# Side-chain swaps in a nanobody against acetate CoA-transferase

The target was the alpha subunit of a bacterial acetate CoA-transferase. All structures and binding outcomes here were computed, not measured.

Target sequence: MKTKLMTLQDATGFFRDGMTIMVGGFMGIGTPSRLVEALLESGVRDLTLIANDTAFVDTGIGPLIVNGRVRKVIASHIGTNPETGRRMISGEMDVVLVPQGTLIEQIRCGGAGLGGFLTPTGVGTVVEEGKQTLTLDGKTWLLERPLRADLALIRAHRCGGTLHTWQPDLSP

Starting nanobody: QLQLVESGGGLVQAGGSMRLSCAASGSIEYYAMGWHRQAPGKQRELVAAIIQELTFYDDSVKGRFTISRDNTKNTVYLQMNSLKVEDTAVYYCARYVQERARAKYWGQGTQVTVSS

Backbone model:
């Protein structure tokens, strides 16, 4: 198991520019506002965020976007945060929209240490661009790759506010 | 390759309305789409953009133009009301890329001419 429980103060020691951070609330756990504030206070930049959504300008991960700390977002929905859209259109930030089911499976595969999953979703469309296909039993499938993060921020108030890190590449 | 085909342009009197359509050969649902225009002797400029529920407009067209999309038809629309002579231009449909956010795929354009 690659998950390590740590306090908020311990987690701030891992913050660095260019990190990929998976932020909770996608898996049914809300976004921890104190962790977002700590990221802001740390001054880290060029973050890649993996989340279900970009929330609002003043909630969840929204303030990280508004304050210009995010280079790239991978999410299913951005429609409640106009700053996400504005920064995408201006070229200040990359936004990758992923169907919710695909995003869930990419995260699950990453957490399970799997190399990916096969889906018929997107075959023959522009979603296939840059992705590998396979033919199995006369049917064409799209290979989706897992999503991995340097750090996972989840709200675990029922567990005493513990924080999980997710870094499978750091195994012995 | 993604193809974008604009239609609906033509000649219209000032104060009139016109609707442009942009048919894409592939899915547009997970991408930002935009309308740009280029008047004679001027640079191509963004008119309107749409991503999911978010819409953005150049100040010169706010309140007069409306961008919308139909993902089931892979089509983007530009409803242009209260047209002015200054709106005369070739209008281009574009799809943005996700990295280094630039409009990468362009249609061939459709002429809109607004006469006084």

Residues are numbered sequentially along each chain, not by an antibody scheme.

The starting nanobody used all three binding loops. CDR1 lay against target Leu97, Pro99 and Val126. CDR2 hydrogen-bonded to the target loop around His77 and leaned on the helix carrying Met88 and Ile89. CDR3 reached the target strand around Val96 and formed salt bridges with target Lys72 and Glu129. Each candidate was made from, and compared with, the best design so far, called the baseline.

1. Phe56Glu put an acid in place of a CDR2 ring that rested on target Gly85, Arg86 and Ile89. The swap seemed binding-neutral in the prediction and was not kept. Glutamate still touched target Arg86 and Ile89 and hydrogen-bonded to the Arg86 backbone, perhaps offsetting the lost ring.

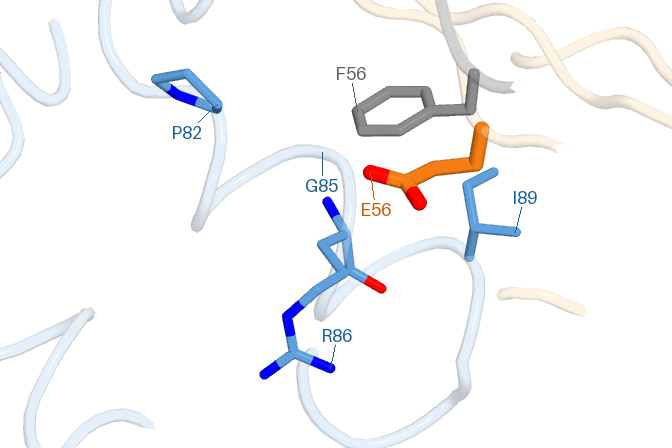
Phe56Glu, with the old side chain gray, the new one orange, and target Pro82, Gly85, Arg86 and Ile89 blue. The close-ups each come from a single predicted structure, whose polar contacts are dashed; some don't hold up in repeat predictions, and the text doesn't count them.

2. Tyr30Asp replaced a CDR1 ring lying against target Leu97 and Pro99. The binder was predicted to be far looser than the baseline. It could not be placed reliably, but a short, charged side chain plausibly suited this nonpolar patch poorly.

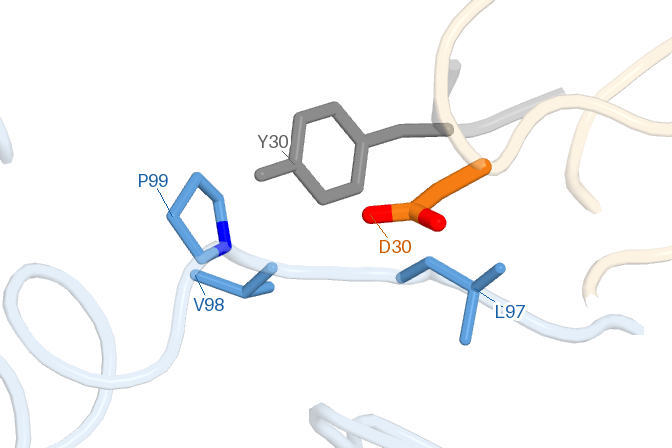
Tyr30Asp overlaid on the earlier pose, beside target Leu97, Val98 and Pro99.

3. Arg100Leu removed a CDR3 charge that only grazed target Asp94. In this binder, the swap reduced predicted binding. Leucine grazed the same residue, while binder Ile51 traded target Leu97 for Gly85 and Ile89. Losing a positive charge near an acid may have mattered.

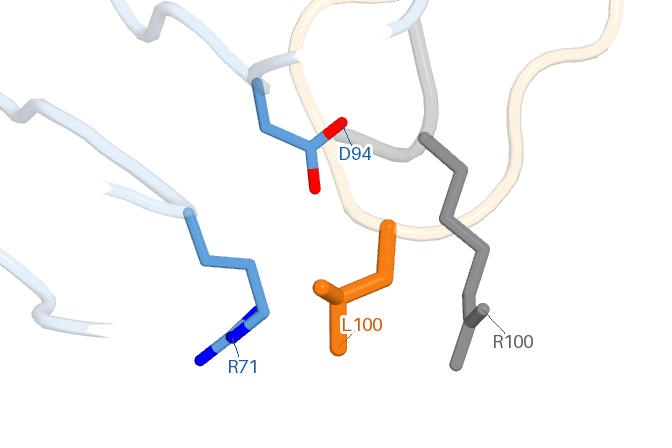
Arg100Leu near target Arg71 and Asp94, with the old binder overlaid on the new pose.

4. Val97Arg changed a CDR3 residue in slight contact with target Met88. It strengthened modelled binding and entered the baseline. The arginine found no consistent partner on the target, so the contacts did not explain the gain.

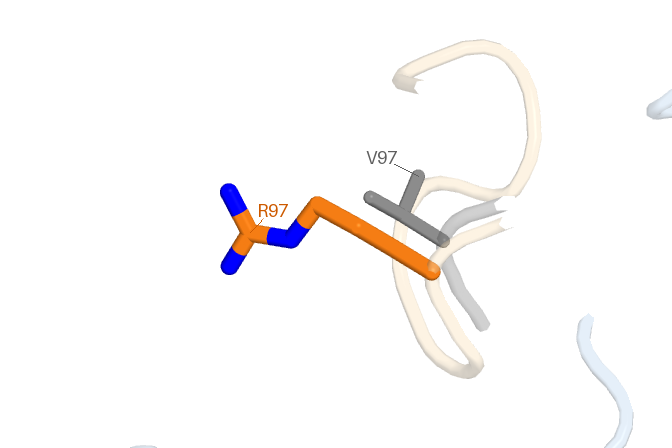
Val97Arg, with no target residue near enough to draw.

5. Gln98Asn and Glu99Ser shortened two CDR3 residues touching target Val96. The glutamine had also hydrogen-bonded to the backbone of target Leu97, and the glutamate had paired with target Lys72. Together they seemed to hurt predicted binding. Both polar links disappeared, as did a backbone hydrogen bond from binder Arg100 to target Asp94, though neither swap could be blamed alone.

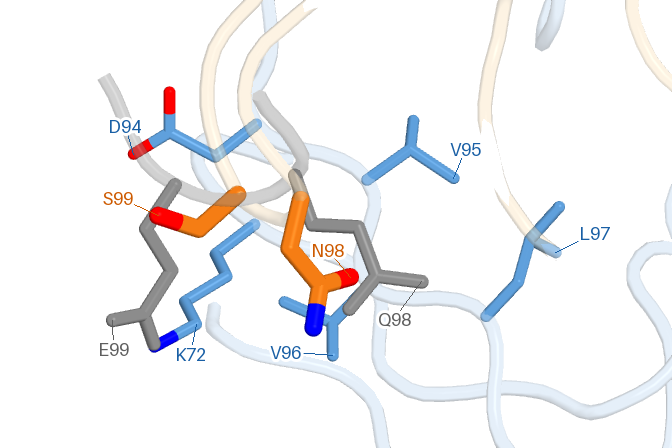
Gln98Asn and Glu99Ser beside target Lys72 and Asp94 through Leu97.

6. Thr55Val, at a CDR2 position with no lasting target contact, accompanied Gln98Asn, beside target Val96 and Leu97. The computed binder was likely much looser than the baseline. Val55 stayed uninvolved and Asn98 kept the glutamine's contacts. Only the bond from binder Arg100 to target Asp94 was lost, which hardly explained so large a drop.

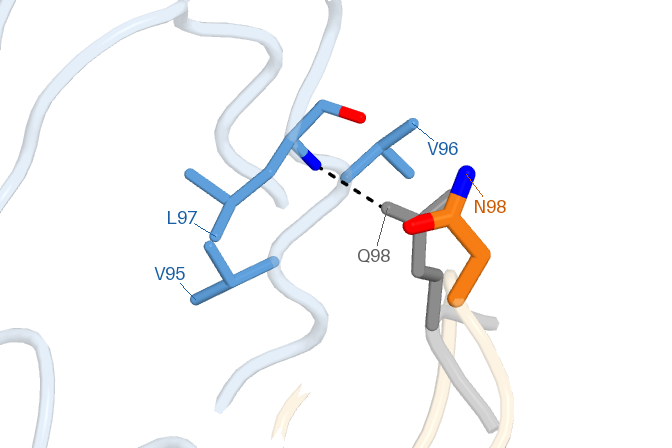
Gln98Asn beside target Val95, Val96 and Leu97.

7. Gln98Asn next came with Ala101Gly, trimming both the glutamine at target Val96 and Leu97 and an alanine that brushed target Met88, Met93 and Asp94. In this binder, the pair lowered expected binding. Asn98 exchanged the bond to target Leu97 for a backbone pairing with Val95, and binder Glu99 left target Val96. Glycine made only faint contacts and may have loosened the loop.

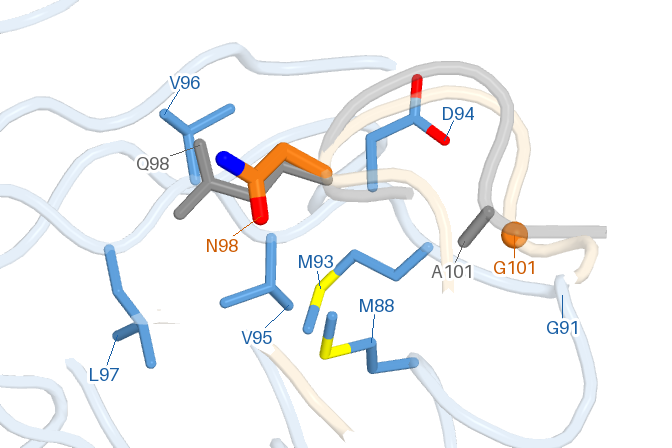
Gln98Asn and Ala101Gly near target Met88, Gly91 and Met93 through Leu97.

8. Ser27Asn and Gln52Arg altered two loops. The serine had touched target Thr125, while the glutamine hydrogen-bonded to the target backbone at Ser76 and Ile78 and lay against His77 and Leu97. The pair greatly weakened predicted binding. No trustworthy pose emerged. Arginine may have been too long for the glutamine's niche, but its effect was not isolated.

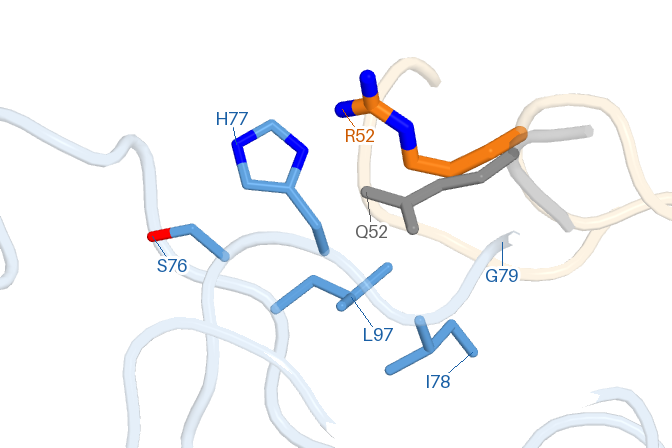
Gln52Arg overlaid on the earlier pose, near target Ser76 through Gly79 and Leu97.

9. Gln98Asn alone shortened the side chain that met target Val96 and Leu97. It seemed to hurt modelled binding badly. Asparagine stayed on target Val96 without the Leu97 hydrogen bond, and binder Glu99 lost its salt bridge to target Lys72. One missing methylene may have disturbed how this CDR3 sat.

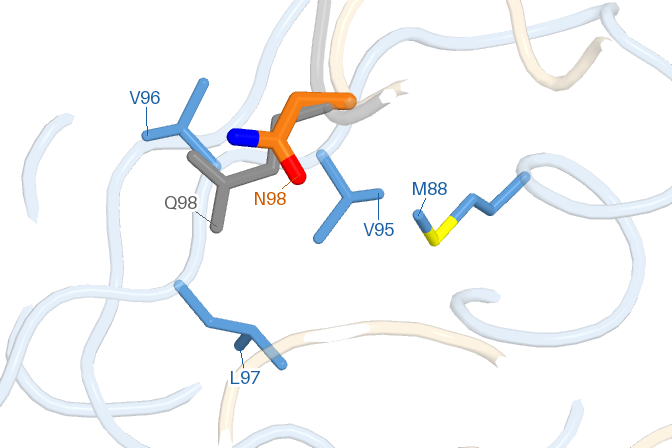
Gln98Asn with target Met88, Val95, Val96 and Leu97.

10. Tyr30Gly removed the ring that covered target Leu97, Val98 and Pro99 in this baseline. The prediction pointed to a far looser binder. Its placement was uncertain, but glycine offered no side chain to bury and probably made CDR1 more flexible.

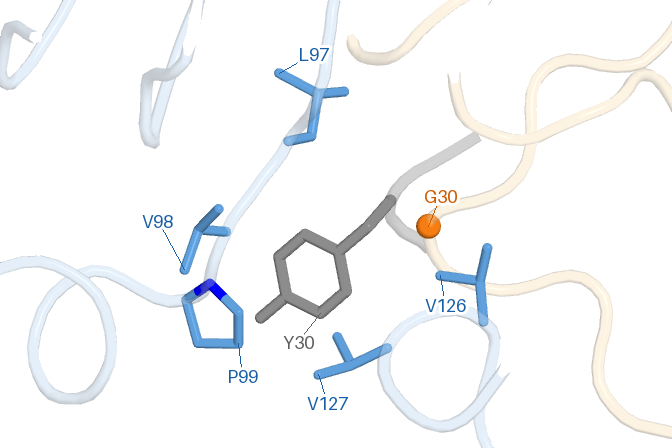
Tyr30Gly near target Leu97, Pro99, Val126 and Val127.

11. Tyr30Glu and Tyr105Thr replaced that same ring and another that skimmed target Glu129. In this binder, they sharply reduced computed binding. Glu30 scarcely reached target Leu97, and Thr105 held no stable contact. A new salt bridge from binder Arg100 to target Asp94 apparently could not make up for the lost packing.

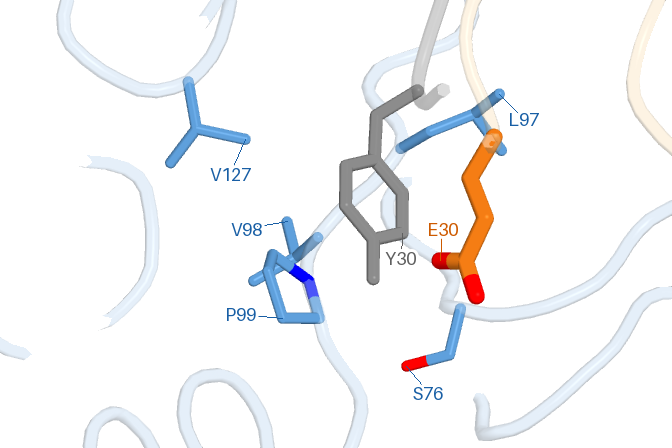
Tyr30Glu near target Leu97, Val98, Pro99 and Val127.

12. Tyr30Val and Phe56Leu substituted smaller nonpolar groups for the rings on target Leu97 through Pro99 and on the target helix. They were predicted to weaken binding severely. Val30 touched target Val126 and Val127 instead, and Leu56 retained only target Gly85. Nonpolar character alone seemed insufficient at one or both positions.

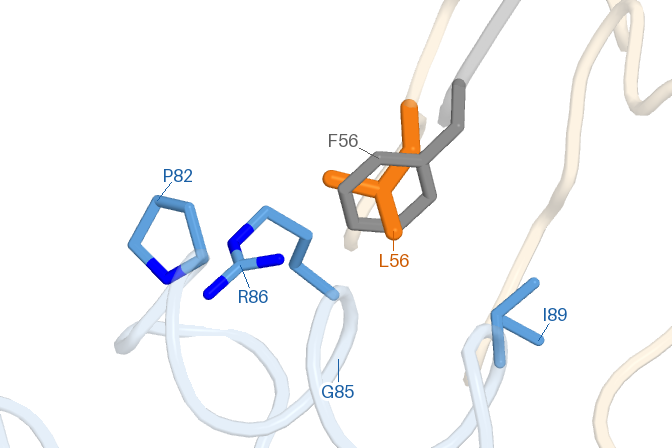
Phe56Leu against target Pro82, Gly85, Arg86 and Ile89.

13. Ile51Val trimmed a CDR2 residue touching target Ile78, Met88 and Leu97, while Ala101Ser added a hydroxyl where alanine had brushed target Met88, Met93 and Asp94. The pair seemed to help predicted binding and joined Val97Arg in the baseline. Val51 kept target Ile78 and Met88. Ser101 hydrogen-bonded to the backbone of target Met93 and, through its own backbone, to Asp94, while binder Arg95 gained a salt bridge with target Glu128. These polar links may have helped, but the credit could not be divided.

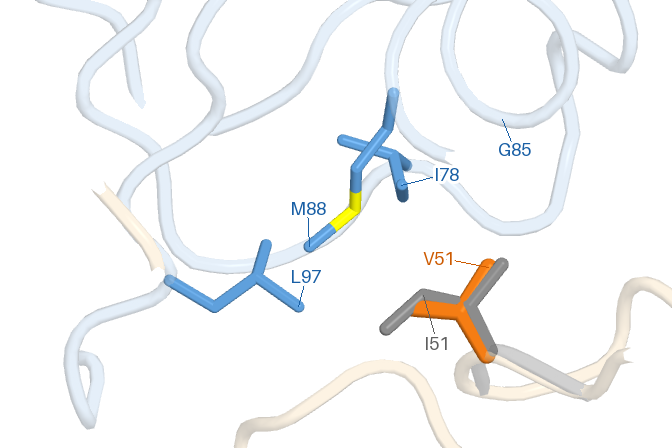
Ile51Val among target Ile78, Gly85, Met88 and Leu97.

14. Glu99Ser removed the acid paired with target Lys72. The modelled binder was likely on par with the baseline, which stayed unchanged. Serine merely grazed target Asp94, but binder Arg100 gained packing there and a hydrogen bond to the backbone of target Glu92, possibly compensating for the salt bridge.

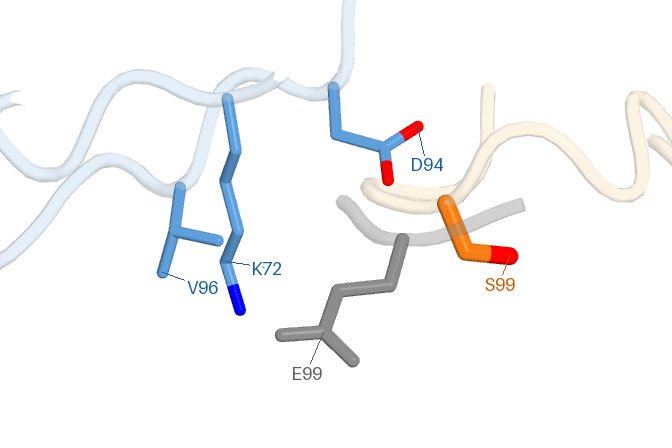
Glu99Ser near target Lys72, Asp94 and Val96.

15. Gln98Asn returned where the glutamine now paired backbones with target Val95, besides contacting Val96 and Leu97. In this binder, it did not appreciably alter predicted binding and was not kept. Asparagine retained only the packing on target Val96, so its contacts did not explain the tolerance. Perhaps the baseline carrying Val51 and Ser101 depended less on this position.

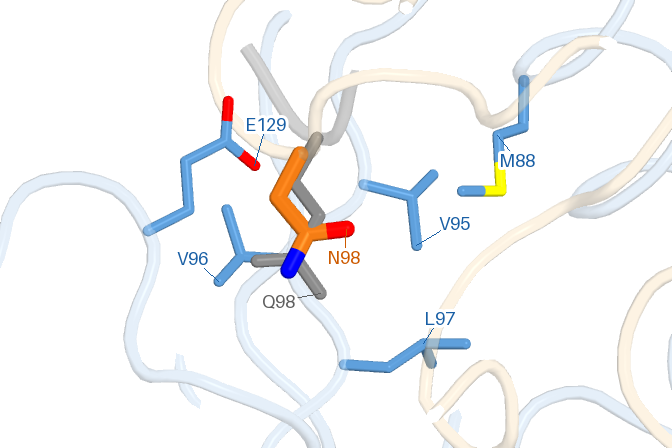
Gln98Asn near target Val95, Val96, Leu97 and Glu129.

16. Tyr31Asn replaced a CDR1 ring that touched and hydrogen-bonded to target Glu129. It strengthened computed binding and was carried forward. Asn31 settled on target Val126, while binder Tyr30 left target Leu97 and Val98 for Val127. The smaller residue may have let CDR1 fit those neighbouring valines better.

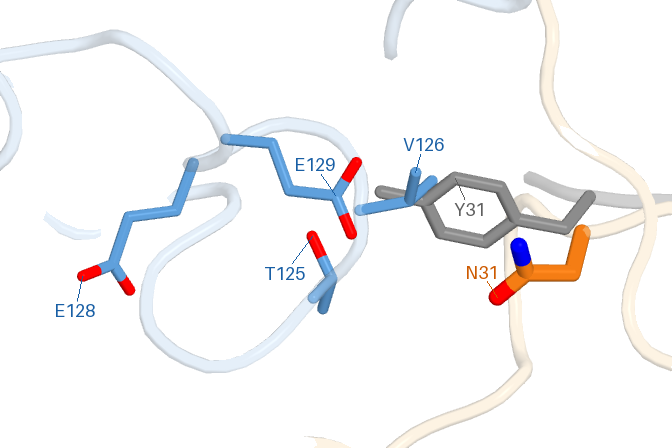
Tyr31Asn beside target Thr125, Val126, Glu128 and Glu129.

17. Ala49Leu enlarged a CDR2 residue facing target Ile89. It seemed to hurt predicted binding greatly. Leucine kept that contact, but binder Tyr96 lost it, and CDR3 lost backbone hydrogen bonds to target Asp94 and Val95. The extra bulk probably displaced that loop.

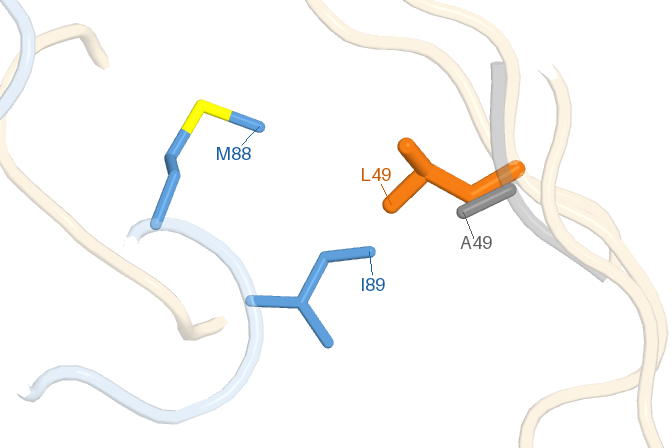
Ala49Leu beside target Met88 and Ile89.

The best design was candidate 16, carrying Tyr31Asn, Ile51Val, Val97Arg and Ala101Ser. It was predicted to bind far better than the start, with a confidently modelled interface.

Final sequence: QLQLVESGGGLVQAGGSMRLSCAASGSIEYNAMGWHRQAPGKQRELVAAIVQELTFYDDSVKGRFTISRDNTKNTVYLQMNSLKVEDTAVYYCARYRQERSRAKYWGQGTQVTVSS

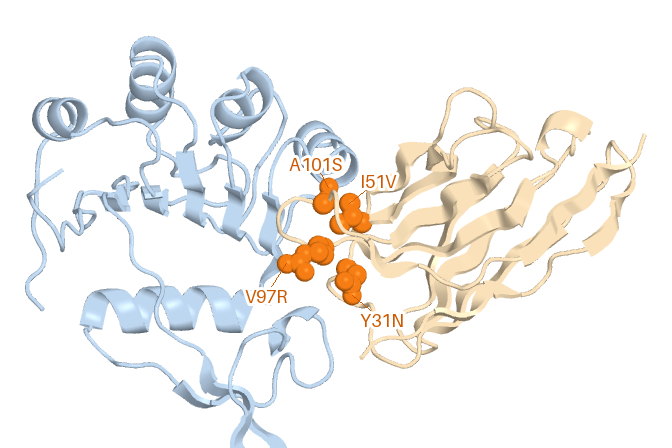
The final complex, with the target pale blue, the binder pale orange and the changed side chains as orange spheres.

For this target, the predictions favored a large aromatic at binder position 30, near target Pro99 and Val127, with a smaller asparagine at 31 against target Val126. In CDR2, they favored a small residue at 49 facing target Ile89. The best design also kept binder Gln52 and Glu53 hydrogen-bonding to the target loop around His77, with nonpolar Val51, Leu54 and Phe56 covering that loop and the adjoining helix, although glutamate was tolerated at 56.

In CDR3, the predictions favored backbone hydrogen bonds to target Asp94 and Val95, arginines at binder positions 97 and 100, and Ser101 in combination with Val51. Glutamine was the safer choice at 98. Binder Arg95 retained its salt bridge to target Glu129, whereas the one from binder Glu99 was dispensable in a later baseline. The predictions argued against shrinking or charging position 30, adding bulk at 49, and combining Ser27Asn with Gln52Arg.